Designing an antibody Fv against a tail completion protein

Our target is a tail completion protein, or possibly one domain of it: MSDPTPIYSIRTITEQSLLAWFTTNAEWLPGVAIHAGQTDETRTVPMIILHAESARAARDLGAKPLGNFELTVKIYIYSSADDSTLEEHRQRVEVVQAIMEDDAGVKAAWTEGELYSIWIESDDEGVADRRYGNVLSYTLVAVYPPA

We start from this Fv, with VH and VL each numbered sequentially along its own chain: VH: DVQLQESGPSLVKPSQTLSLTCSVTGDSIRILGWSWIRKFPGNRLEYMGYVYYFGDTGYNPSLKSRISITRDTSKNQYYLDLNSVTTEDTATYYCANLHKGYWGQGTLVTVSA VL: DIVLTQSPATLSVTPGNSVSLSCRASQSVDKNLHWYQQKSHESPRLLIKYVKYLESGIPSRFSGSGSGTDFTLSINSVETEDFGMYFCQQRQPKLTTFGGGTKLEIK

In silico complex, binder last:
Amino acid sequence: MSDPTPIYSIRTITEQSLLAWFTTNAEWLPGVAIHAGQTDETRTVPMIILHAESARAARDLGAKPLGNFELTVKIYIYSSADDSTLEEHRQRVEVVQAIMEDDAGVKAAWTEGELYSIWIESDDEGVADRRYGNVLSYTLVAVYPPA
Amino acid sequence: DVQLQESGPSLVKPSQTLSLTCSVTGDSIRILGWSWIRKFPGNRLEYMGYVYYFGDTGYNPSLKSRISITRDTSKNQYYLDLNSVTTEDTATYYCANLHKGYWGQGTLVTVSA
Amino acid sequence: DIVLTQSPATLSVTPGNSVSLSCRASQSVDKNLHWYQQKSHESPRLLIKYVKYLESGIPSRFSGSGSGTDFTLSINSVETEDFGMYFCQQRQPKLTTFGGGTKLEIK
């Protein structure tokens, strides 16, 4: 019991909520390690890293509670070129996208506050050091209760 | 628009194998689980099983000894084989992707001597 | 094996009135409970995912509630197009099961 649960950190809550959602769907990603937060690349592949990179106050539209935030979320997907073909890696990337496209499922997994919207912004692919890697960028809009 | 279409025989004799095809247009079957579901007379729905990427499958335990679900990604089709059918296998058979909410129109298969 | 028990088996209602349909699970399904409508000669139509989230194009008169083992589908001001079969579904962990259905019919 080394750290308390961050109660009012929207980036941490976002990462933990996505971790819960991906854990519910782990059967569709066999053998893939799933991590919350930015990490050292020495971890075992294939892996997914769920990173809430930034949070900005979002314009309040309508009667929603104050404290709307727009988050940039990066999902990193890595596979070993020794153990996977490029096509197998890309299938994992497509599965990750499909898991995120289940808006109702993602929203249901939100641990605190409320997730309103999810949009994919980009999918960037790279190859280095015997790894295939993709970065999926998403914009999320969420609300937190006041501190 | 995504369309799933079941095809195959409408009449099968007891002890034979029921074989159905699901043809998918508008989306690829390369990822996620693609399922077969049947509706019995009396409106009871039964989940039969799925096929997943790399050919992995999961089957309803009540059918596990008789069922096979396979796919051909080059044709964007997946298949149901149900062995040793009886009159109790008479049902409307649907192909579906439950993750995305896609359903075929259904095909009635009657098992009768 | 998770059994979903729907009640009542048949529900008769006059259009304009509101109804509630019950689904009870034999063990907790957490929030992994979904609702379908099936009209005569049609495929099942997903109405609600994860207890309460309406699918795109589903009228706001439909709503869902519950958690764990007890779930309810509510229809405010039933319209004539709403008559048909309603099924609950769970998917936990991989094996999907359906409830026995509730027939909603005109009174």

Every structure and every verdict on binding here comes from computer prediction, and none from experiment.

We begin with VL Tyr50Val, in CDR-L2. The tyrosine lies against the target's Trp21, Asp102, Ala104, Gly105 and Ala108, and it hydrogen-bonds to Asp102. This design scores far below the starting one, which we keep. With valine, the antibody can no longer be placed on the target with confidence. A short, branched side chain probably cannot cover the surface that the ring covers, and it has no hydroxyl to offer the aspartate.

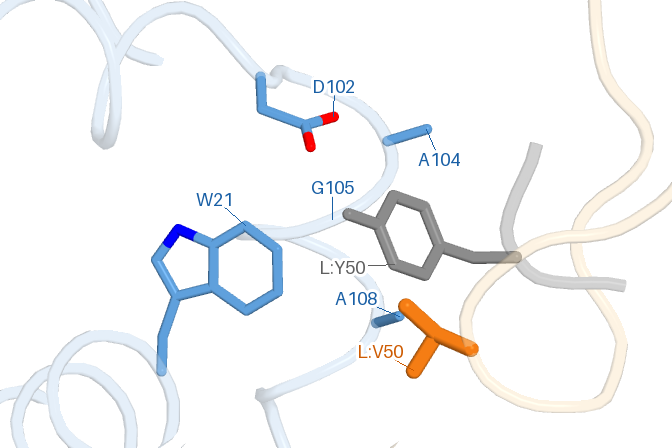
VL Tyr50Val, with the old side chain in gray, the new one in orange, and the target's Trp21, Asp102, Ala104, Gly105 and Ala108 in blue. These views use one predicted model apiece and draw its polar contacts as dashes; the text follows the consensus of the predictions, so the two can differ.

Next comes VL Lys94Asn, in CDR-L3, where the lysine just grazes the target's Glu27. Predicted affinity falls, so we stay with the starting design. Again the prediction offers no reliable arrangement of the complex. Asparagine may be too short to reach the glutamate, but such a faint contact does not really explain the loss.

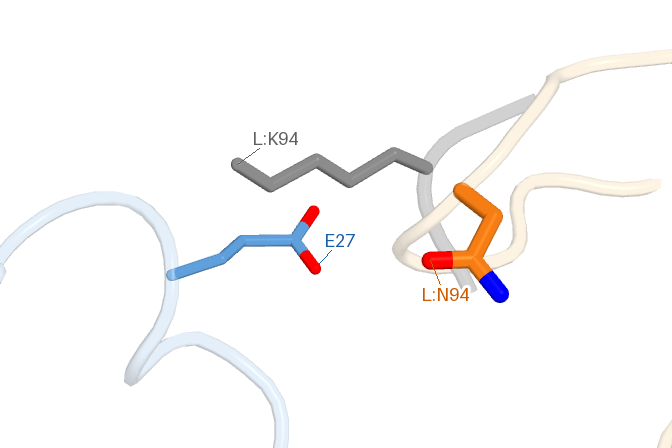
VL Lys94Asn, laid onto the earlier design's pose, beside the target's Glu27.

Now take VL Asn32Leu, in CDR-L1. The asparagine has no consistent contact with the target. The design is predicted to bind more tightly, and it becomes the best design so far. Leucine rests against the target's Thr24, and VL Arg91 gains a hydrogen bond to Asn25 next door, while VL Lys31 gives up its bond to the backbone of Ala108. A likely reading is that a nonpolar side chain suits the threonine's methyl group and helps seat VL against this helix.

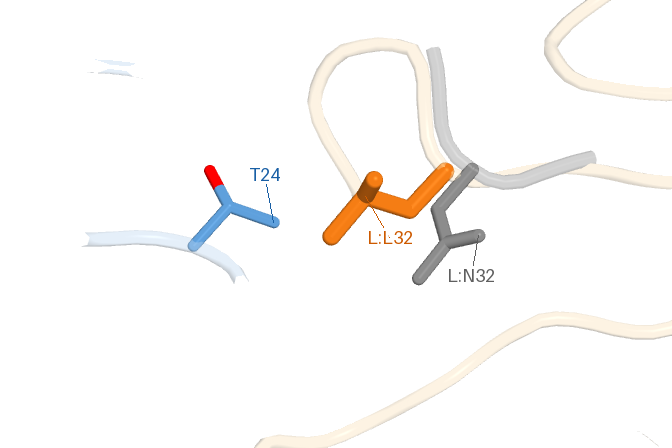
VL Asn32Leu next to the target's Thr24.

Carrying that leucine forward, we try VL Lys94Phe. The lysine, as before, only brushes the target's Glu27. The substitution is predicted to be tolerated, with no clear gain, and we leave it out. The phenyl ring lies against Glu27, so a positive charge seems dispensable here. Perhaps length or bulk is what lysine and phenylalanine share and asparagine lacks, though the asparagine was tried in a different background.

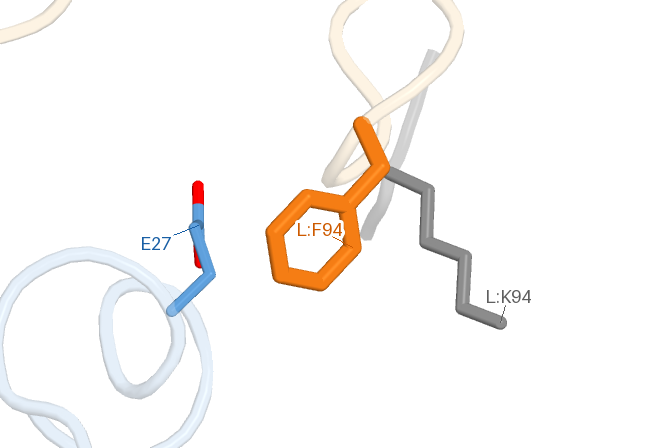
VL Lys94Phe alongside the target's Glu27.

We return to CDR-L2 for VL Tyr53Asn. This tyrosine stretches across the target's Ala104, Lys107 and Ala108. Predicted binding is weaker than for the best design so far, and the tyrosine stays. Asparagine reaches only Ala104. Alanines on a helix leave a shallow, nonpolar surface, and a broad ring can presumably cover both that surface and the stem of the lysine in a way that a small amide cannot.

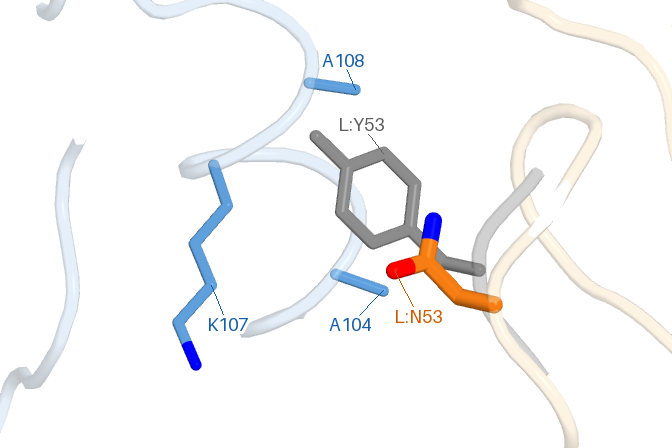
VL Tyr53Asn with the target's Ala104, Lys107 and Ala108.

What about VL Arg91Ile, in CDR-L3? The arginine supplies the hydrogen bond to the target's Asn25 that appeared when VL Leu32 came in. The design is predicted to bind much more weakly, and we set it aside. Isoleucine makes no lasting contact with the target. It is shorter than arginine and its side chain cannot donate a hydrogen bond, so this spot probably calls for reach and a polar tip. Notice that a nonpolar side chain helps opposite Thr24, yet does not serve opposite its neighbor.

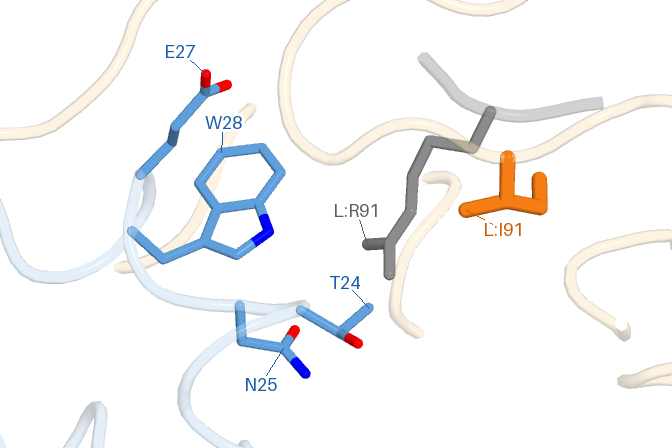
VL Arg91Ile with the target's Thr24, Asn25, Glu27 and Trp28.

Let us cross to the other chain for VH Gly58Arg, in CDR-H2. The glycine has no regular contact with the target. Predicted affinity rises, and this is now the best design so far, carrying both VL Leu32 and VH Arg58. The arginine itself only skims the target's Glu27. More happens around it: VH Tyr50 comes to rest on Trp28, and VH Phe54 meets Pro30 and Gln91. Attraction to the glutamate may contribute, but the benefit could well be indirect, through a better seating of the loop's aromatic rings.

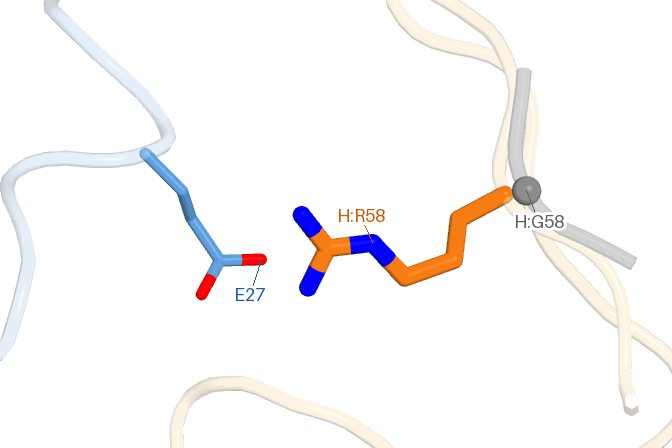
VH Gly58Arg near the target's Glu27.

From there we make VH Ile31Val, in CDR-H1. The isoleucine sits against the target's Glu94 and Val95. Predicted binding is essentially unchanged, and we keep isoleucine. Valine touches the same residues, although VH Phe54 loses its contact with Val95. Both side chains are branched and nonpolar, and the extra carbon of isoleucine apparently matters little on this stretch of helix.

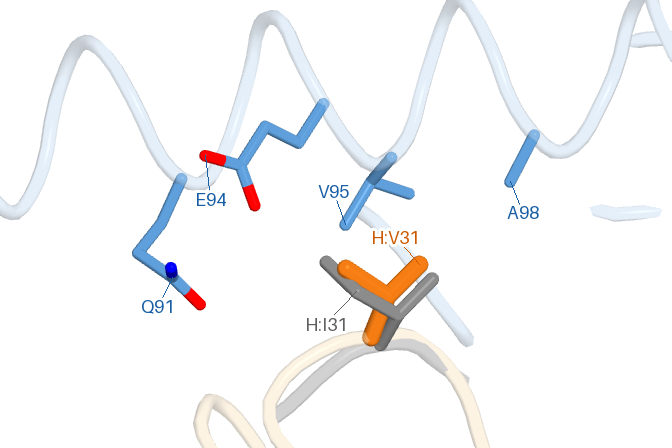
VH Ile31Val with the target's Gln91, Glu94, Val95 and Ala98.

Consider VH Tyr52Ser, in CDR-H2. The tyrosine leans on the target's Trp28 and hydrogen-bonds to its backbone. The design scores about level with the best design so far and is not taken forward. Serine hardly reaches Trp28, but VH Tyr53 now lies against that residue and makes the backbone hydrogen bond. Meanwhile VH Arg30 trades its packing against Gln91 for a backbone hydrogen bond with it, and VH Phe54 lets go of Glu88 and Gln91. It looks as though the neighboring tyrosine takes over the job, which would explain why losing a whole ring costs so little.

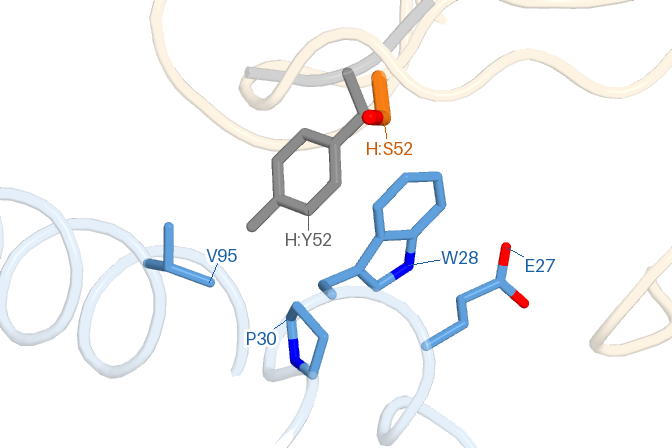
VH Tyr52Ser with the target's Glu27, Trp28, Pro30 and Val95.

We now revisit VL Tyr50Val, this time with VL Leu32 and VH Arg58 in place. The tyrosine still bonds to the target's Asp102 and touches it along with Trp21, Ala104, Gly105 and Ala108. Predicted affinity falls steeply, and the tyrosine is retained. Once more there is no dependable model of the complex. The gains made elsewhere do not seem able to compensate for what this residue supplies.

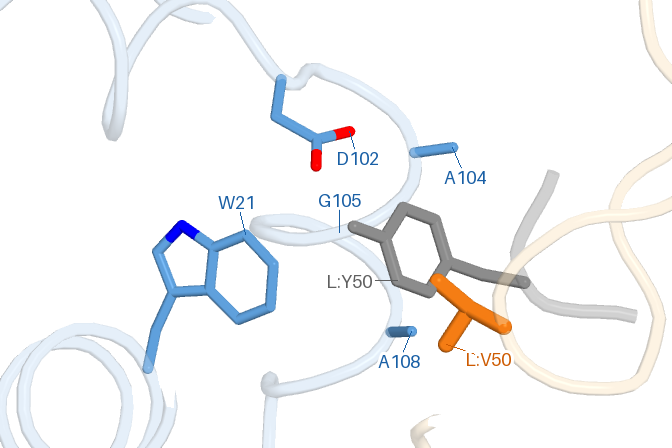
VL Tyr50Val with the target's Trp21, Asp102, Ala104, Gly105 and Ala108.

Back in CDR-H1, we try VH Leu32Ile. The leucine touches the target's Trp28 and Ala98. The swap is predicted to be neutral, so the best design so far stands. Isoleucine keeps those contacts, and VH Tyr53 picks up a hydrogen bond to Gln91 without any clear benefit overall. This nonpolar patch seems content with an aliphatic side chain of that size, wherever it branches.

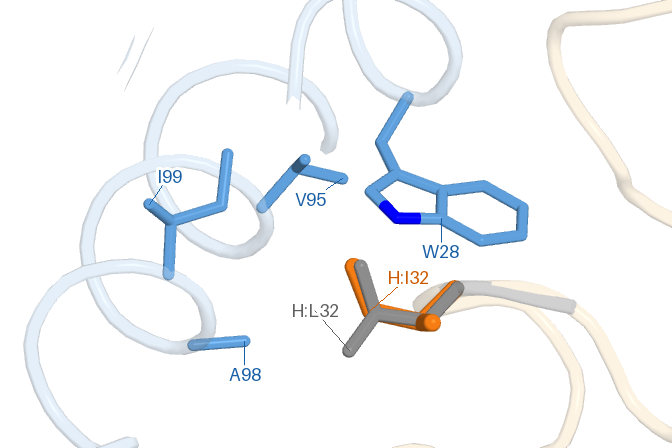
VH Leu32Ile with the target's Trp28, Val95, Ala98 and Ile99.

One residue along is VH Gly33Asp. The glycine is in marginal contact with the target's Trp28. This substitution is predicted to be damaging, and we keep the glycine. Aspartate gets no better hold on Trp28, and the surrounding contacts shift. VH Tyr53 gains a hydrogen bond to the Trp28 backbone and a contact with Val95, but VH Tyr50 comes off Trp28, VH Phe54 leaves Pro30, and VH Arg30 no longer rests on Gln91. Some of those lost contacts are the very ones that arrived with VH Arg58. Added bulk or charge beside the tryptophan probably disturbs the rings gathered there, though we cannot separate the two effects.

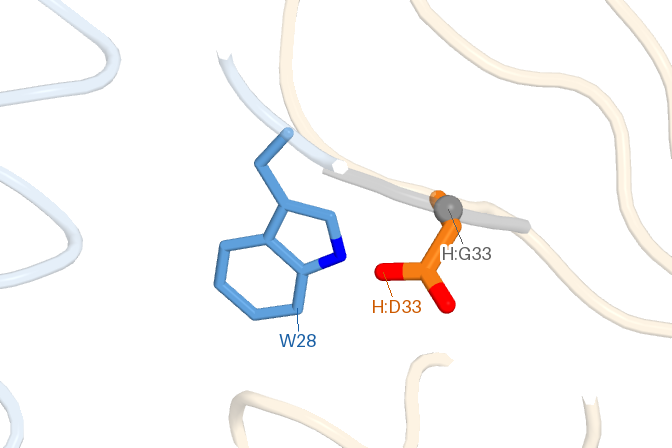
VH Gly33Asp beside the target's Trp28.

We turn to VL Tyr53Leu, replacing the ring that spans the target's Ala104, Lys107 and Ala108. The design scores far below the best design so far and is dropped. Like asparagine, leucine holds on to Ala104 alone, and over in the other chain VH Phe54 loses Pro30 and Val95. Since a polar and a nonpolar replacement both fall short, the length and flat shape of tyrosine probably count for more than hydrophobicity alone.

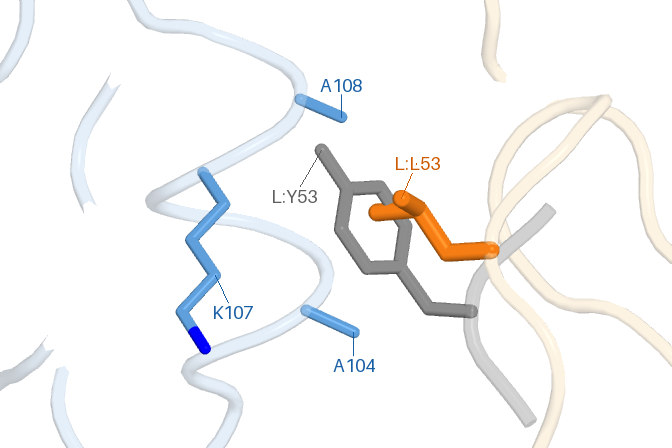
VL Tyr53Leu with the target's Ala104, Lys107 and Ala108.

Then there is VL Tyr50Leu, at the tyrosine that bonds to the target's Asp102 and lies among Trp21, Ala104, Gly105 and Ala108. Predicted binding is much weaker, and again we keep tyrosine. Leucine, like valine, leaves us without a trustworthy placement of the antibody, so a somewhat larger aliphatic group is no remedy. The site probably needs the ring, the hydroxyl or both; these substitutions remove them together.

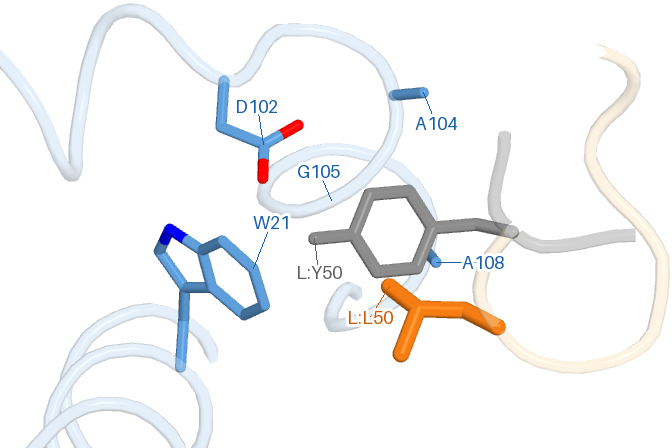
VL Tyr50Leu with the target's Trp21, Asp102, Ala104, Gly105 and Ala108.

The best design overall therefore carries VL Asn32Leu/VH Gly58Arg. It is predicted to bind far more tightly than the starting Fv, although confidence in its modelled interface is only moderate.

Here is its sequence: VH: DVQLQESGPSLVKPSQTLSLTCSVTGDSIRILGWSWIRKFPGNRLEYMGYVYYFGDTRYNPSLKSRISITRDTSKNQYYLDLNSVTTEDTATYYCANLHKGYWGQGTLVTVSA VL: DIVLTQSPATLSVTPGNSVSLSCRASQSVDKLLHWYQQKSHESPRLLIKYVKYLESGIPSRFSGSGSGTDFTLSINSVETEDFGMYFCQQRQPKLTTFGGGTKLEIK

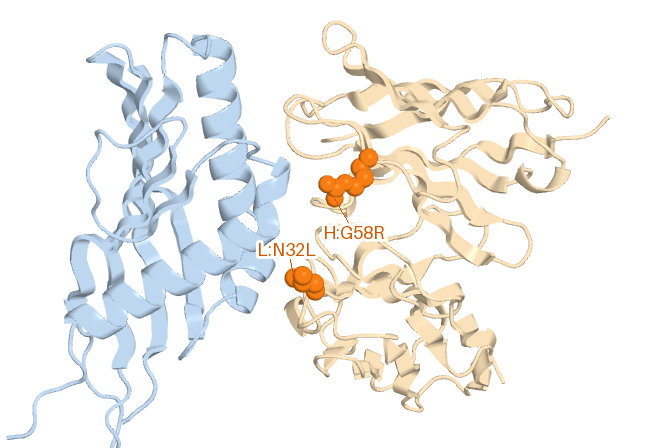
The whole final complex, with the target in pale blue, the Fv in pale orange, and the side chains that differ from the start as orange spheres.

So what does this target want from a binder? The predictions favor tyrosines at VL 50 and VL 53, covering the target's Trp21 and the shallow helical surface from Ala104 to Ala108, with the first bonded to Asp102. They favor a nonpolar leucine at VL 32 against Thr24, and the long hydrogen-bond donor arginine at VL 91 for Asn25. In VH, they favor arginine at 58 near Glu27, glycine left at 33, and aromatic rings around Trp28 and the helix bearing Gln91. The model also shows salt bridges from VL Lys49 to Asp102 and from VH Arg30 to Glu87, though neither was tested by substitution.

There is some freedom as well. VH 31 and VH 32 accept similar branched, nonpolar side chains, VH 52 accepts serine, apparently because its neighbor steps in, and VL 94 accepts phenylalanine. What the predictions tell us to avoid is a smaller, nonaromatic residue in place of either CDR-L2 tyrosine, isoleucine at VL 91, asparagine at VL 94, and aspartate at VH 33 beside the target's Trp28.